Target, a single-stranded DNA-binding protein from Actinomycetes: MFETQVTVVGYVLTDPVVRETQNGHRVVNFRVVAASRRLDRDTGEWVDGDRFYATVNCWKRLADGVASALGKGDPVVATGRLRTRDYESGGQWRTVVELEANAIGLDLARGAPPEVPGMSRPRPGSERGLVSVPGG

Starting design, a 90-residue minibinder: NEEEGVQEEMEEAQELLERAFALLKRMAKKDPDGAVRRLARLLSKKGNVDVEKLREMFKEAAKSPEAMFRFAFQIHYYLGNEGIKELLAQ

Binder helix 1 lies across the target's strands, meeting R31, R51, Y53, T55 and Y87. Helix 4 covers target Y11, V33 and K72 and, with helices 2 and 3, touches a proline-rich target loop around P114 to R121. Nothing here is measured: the structures are predicted, and every effect on binding is judged computationally from them. Swaps are in the binder, and each variant is compared with the baseline, the best design so far.

## Variant 1: E2M+E4L

E2M+E4L is predicted to be neutral. Binder E2 only grazes target R19, whereas methionine rests against target N29. Position 4 contacts target Y87 as either glutamate or leucine. The starting design remains the baseline.

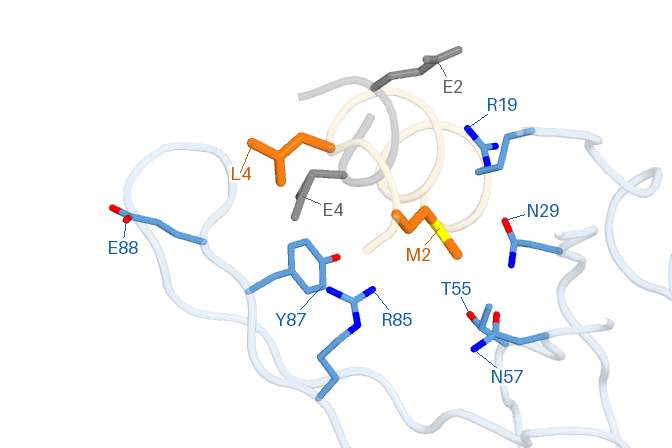
E2M+E4L near target R19, N29 and Y87, with old side chains in gray, new ones in orange and target residues in blue. The close-ups each come from a single predicted structure, whose polar contacts are dashed; a bond that most other predictions lack is treated as absent in the text.

## Variant 2: M10F

With M10F, predicted affinity rises sharply. Methionine contacts target T14, F30 and R31; phenylalanine keeps these and reaches V17, N29 and T55. Nearby, binder E11 gains a salt bridge to target R31. The broad, rigid ring probably fills this patch better than a flexible chain. M10F enters the baseline.

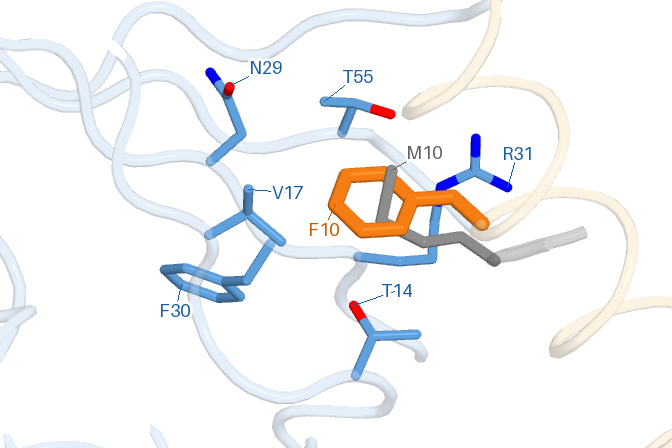
M10F among target T14, V17, N29, F30, R31 and T55.

## Variant 3: Y77I

Y77I comes out behind in the prediction. On helix 4, tyrosine lies against target K72 and R121, while isoleucine touches K72 and P122. Losing the ring beside arginine may be the cost, though contacts shift elsewhere too. The baseline keeps Y77.

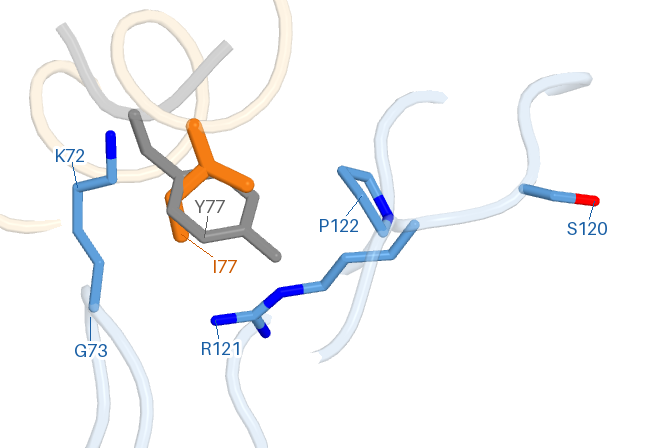
Y77I beside target K72, R121 and P122.

## Variant 4: S64N+F73W

S64N+F73W is predicted to be deleterious. Binder loop position 64 has no consistent target contact in either form. On helix 4, F73 sits against target Y11, V12, L13, V33 and G73; tryptophan gains K72 but gives up Y11, V12 and V33. The larger ring may fit poorly, although the pair does not isolate it. Neither swap is kept.

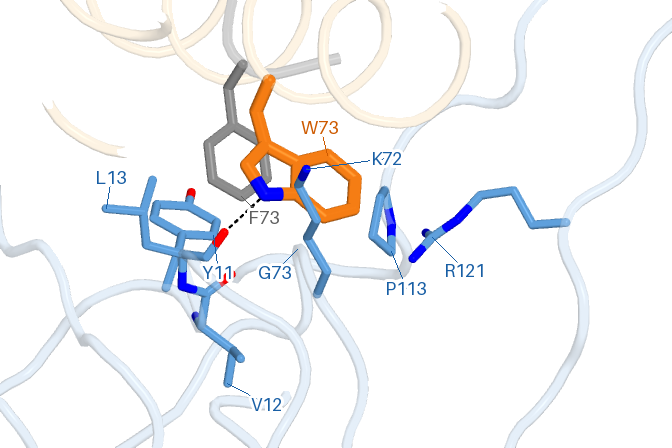
F73W with target Y11, V12, L13, K72 and G73.

## Variant 5: L17R

L17R falls far behind in the prediction and is dropped. The helix 1 leucine makes a nonpolar contact with target L13. The variant cannot be placed reliably, so its contacts are unknown, but a charge plausibly sits badly against this hydrophobic spot.

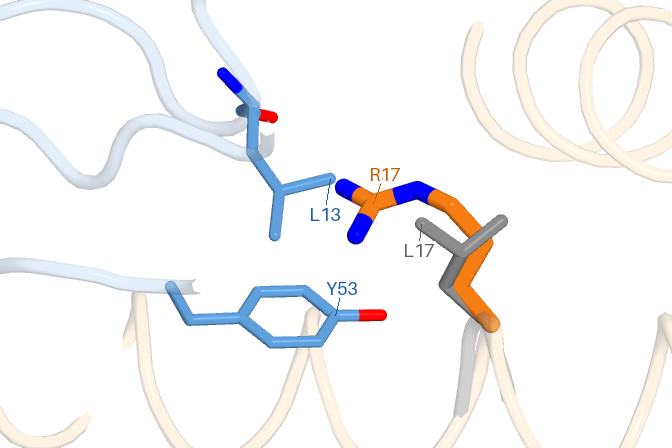
L17R laid onto the earlier design's pose, near target L13 and Y53.

## Variant 6: Q74N

Q74N leaves predicted affinity about level. Both amides hydrogen-bond from helix 4 to the backbone of target P114, but the shorter asparagine loses the packing against P113 and P114. That packing appears dispensable here. The baseline is unchanged.

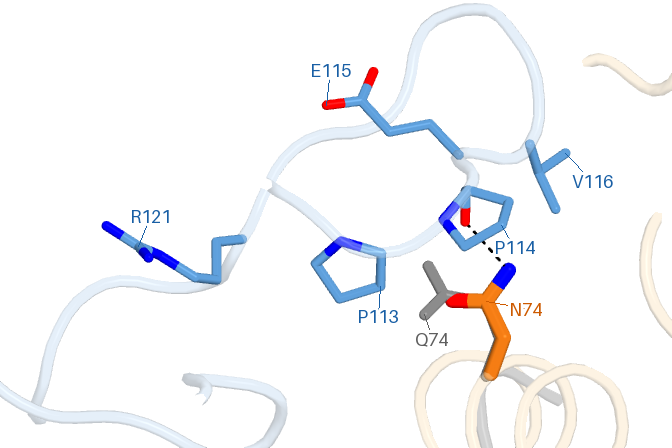
Q74N beside target P113, P114 and E115.

## Variant 7: V6E+Q14E

For V6E+Q14E, predicted affinity falls steeply. Binder V6 hardly reaches the target, while E6 forms a salt bridge with target R19. Binder E14 replaces glutamine's hydrogen bond to target R31 with a salt bridge. However, binder Q7 loses its hydrogen bond and packing with target T55. Extra charge on the already acidic helix 1 may shift its seating, but neither swap can be blamed alone. Both are discarded.

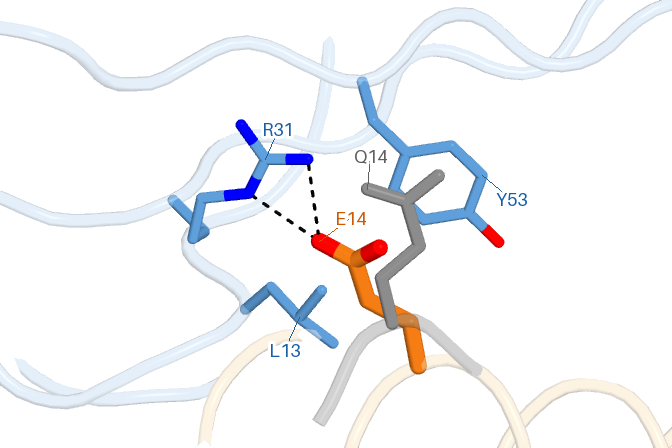
Q14E with target L13, R31 and Y53.

## Variant 8: H76E

H76E trails the baseline in the prediction. This helix 4 histidine has hydrogen bonds with target K72, including one involving the backbone, and glutamate exchanges them for a salt bridge. An ion pair apparently does not make up for those directional bonds. H76 stays.

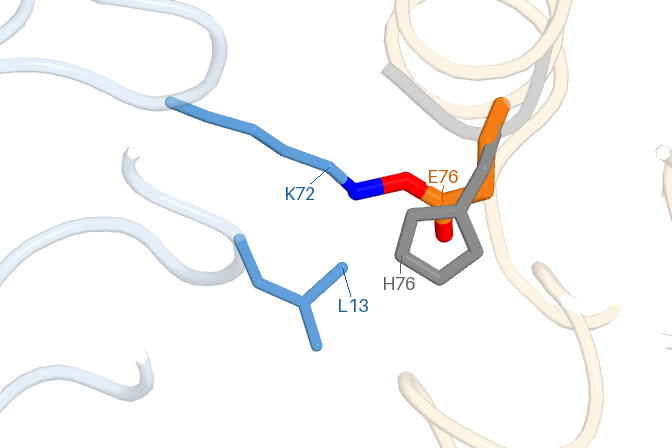
H76E near target L13 and K72.

## Variant 9: E18Q

E18Q is predicted to be strongly deleterious. From helix 1, glutamate forms a salt bridge with target R51 and a hydrogen bond with Y53, and lies against both. Glutamine keeps only the packing with Y53. Since the side chains are nearly the same size, the charge probably matters. E18 is retained.

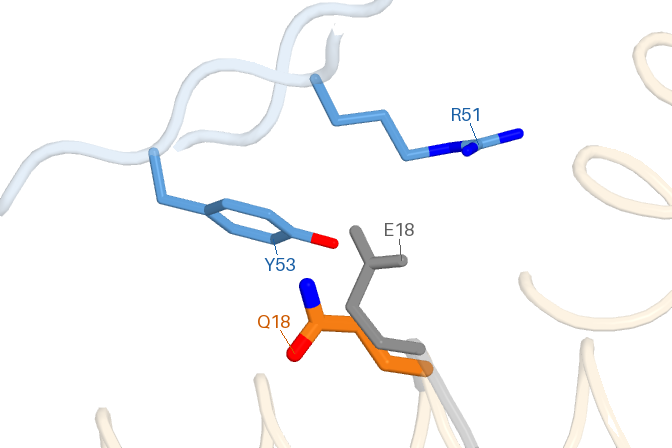
E18Q with target R51 and Y53.

## Variant 10: A13M

A13M brings a large drop in predicted affinity. The helix 1 alanine touches target L13, and methionine extends to T14 as well. Meanwhile, binder Q7 loses its hydrogen bonds to target T55 and E98, suggesting that the added bulk nudges the helix out of place. The swap is set aside.

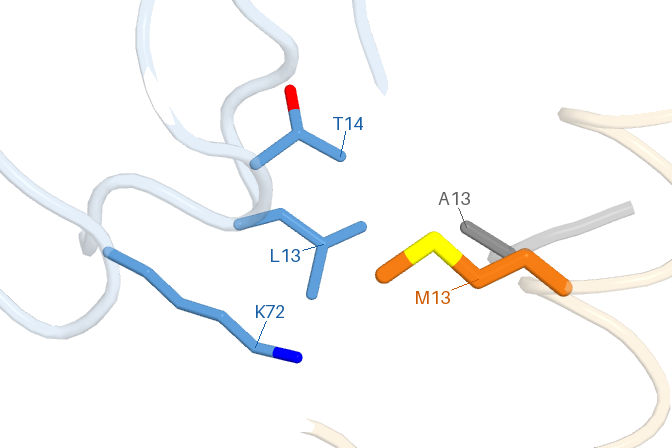
A13M near target L13, T14 and K72.

## Variant 11: A13S+E66Y+Q74T

A13S+E66Y+Q74T comes out ahead in the prediction. Binder S13 stays small and only brushes target L13 and T14. On helix 4, E66 scarcely meets target R37, whereas tyrosine lies against A35 and R37. Binder T74 preserves the hydrogen bond to the backbone of target P114. The new aromatic contact could contribute, but the individual effects are unresolved. All three swaps join the baseline.

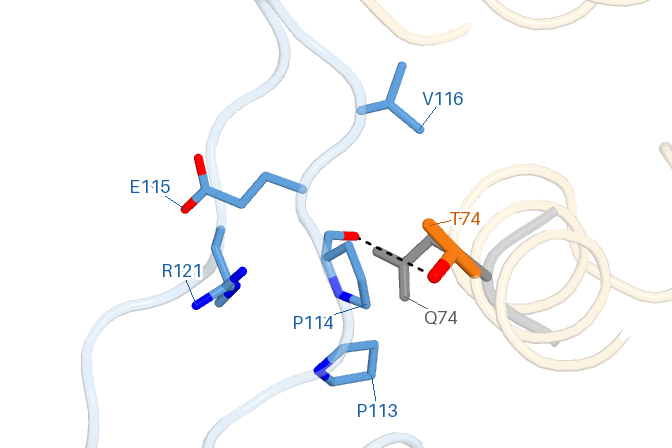
Q74T beside target P113, P114 and V116.

## Variant 12: Q14F

With Q14F, predicted affinity falls markedly. Phenylalanine contacts target L13, R31 and Y53 but cannot make glutamine's hydrogen bond to R31. Binder Q7 also loses its hydrogen bonds to target R31 and T55. A neutral polar side chain seems to suit this network, consistent with V6E+Q14E. Q14 remains.

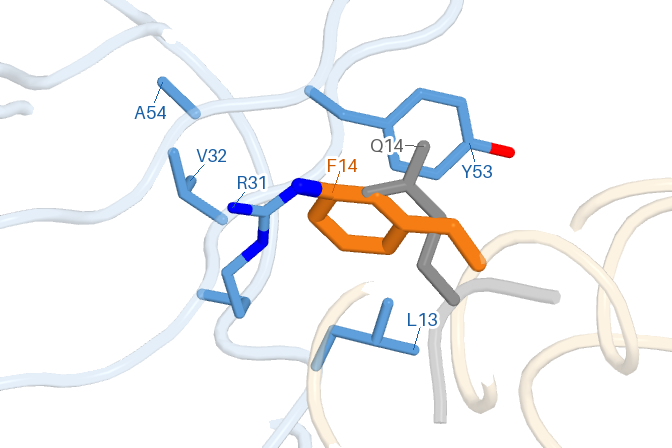
Q14F among target L13, R31 and Y53.

## Variant 13: E18L

E18L lands far behind in the prediction and is not kept. The modelled placement is too uncertain for reading contacts. Leucine can supply neither glutamate's salt bridge to target R51 nor its hydrogen bond to Y53, so this result, like E18Q, suggests a need for the carboxylate.

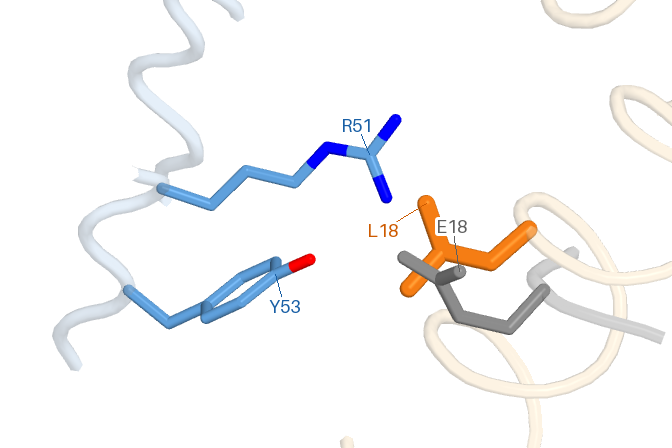
E18L near target R51 and Y53.

## Variant 14: F10L

F10L is predicted to be highly deleterious. Of the target patch under phenylalanine, leucine reaches only T14, and binder E11 loses its salt bridge to target R31. With methionine also weaker in the prediction, the ring's size and shape seem to count beyond hydrophobicity alone. The baseline keeps F10.

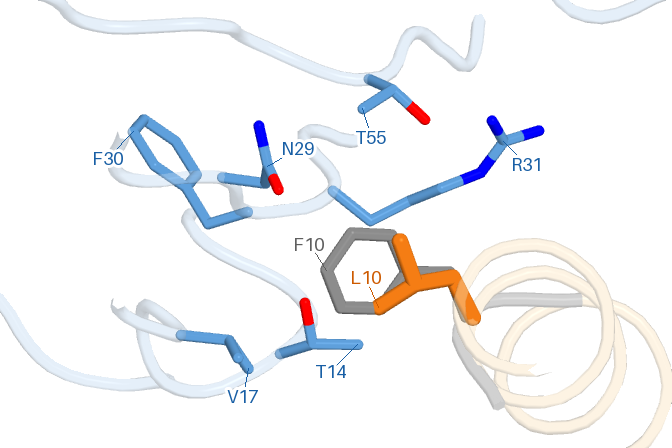
F10L among target T14, V17, N29, F30, R31 and T55.

## Variant 15: R70M

R70M raises predicted affinity. The helix 4 arginine hydrogen-bonds to target Y11 but sits close to the like charge of target R110. Methionine rests against Y11 without that repulsion, which plausibly outweighs the lost bond. Binder K25 also gains a salt bridge to target D48. R70M is carried forward.

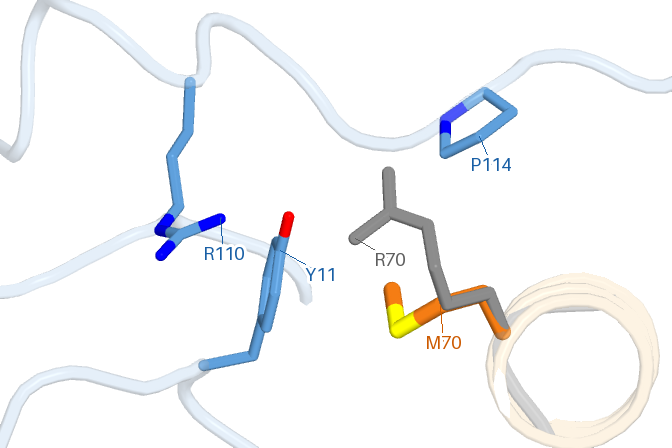
R70M with target Y11, R110 and P114.

## Variant 16: E3Y+Y77I

E3Y+Y77I is predicted to be beneficial, and both swaps are kept. On helix 1, E3 pairs with target R85 but lies near the like charge of target E98. Tyrosine instead hydrogen-bonds to E98 and nestles against target R19, R85 and Y87. Binder I77 keeps tyrosine's contacts with target K72, R121 and P122, trading G73 for P113. Y77I alone comes out behind in variant 3, which hints at a role for E3Y, but the baselines differ and the credit cannot be assigned.

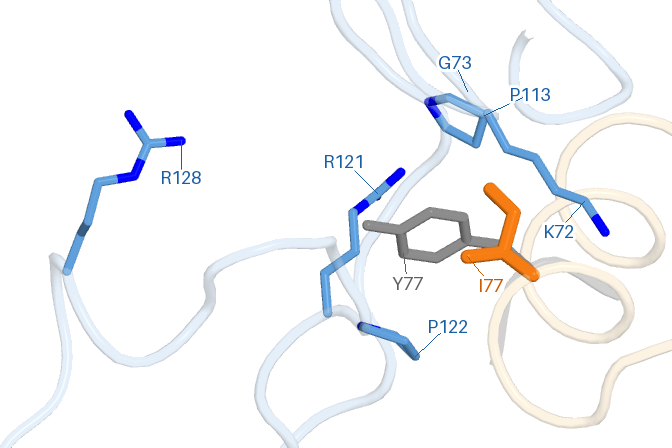
Y77I among target K72, G73, P113, R121 and P122.

## The resulting design

The best design overall carries E3Y+M10F+A13S+E66Y+R70M+Q74T+Y77I. It comes out far ahead of the start in the prediction, with a confidently modelled interface.

Its sequence: NEYEGVQEEFEESQELLERAFALLKRMAKKDPDGAVRRLARLLSKKGNVDVEKLREMFKEAAKSPYAMFMFAFTIHIYLGNEGIKELLAQ

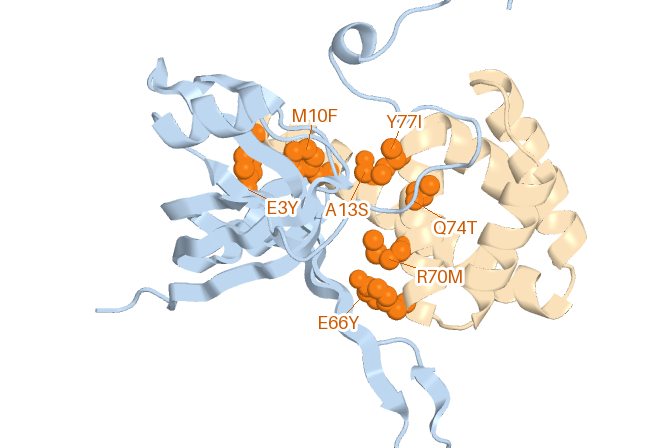
The whole final complex, with the target in pale blue, the binder in pale orange and side chains that differ from the start as orange spheres.

## What the predictions favor

The clearest preferences lie on binder helix 1. The predictions favor phenylalanine at 10, on the patch around target F30, and glutamate at 18, facing target R51 and Y53. They also favor glutamine at 14 for its hydrogen bond to target R31, a small residue at 13 and leucine at 17. Binder Q7's hydrogen bond to target T55 looks worth preserving, since several of the poorest variants lose it.

On helix 4, they favor uncharged methionine at 70 against target Y11, histidine at 76 beside target K72, and probably phenylalanine at 73. At 74, glutamine, asparagine and threonine all reach the backbone of target P114. Tyrosines at binder positions 3 and 66 lie against target arginines in the best design, though they and I77 are supported only in combination.

The predictions argue against bulk at binder position 13, arginine at 17, an aromatic at 14, an aliphatic chain at 10 and loss of the charge at 18. A new salt bridge is no guarantee either: V6E+Q14E and H76E each form ion pairs while giving up existing hydrogen bonds, and predicted affinity falls.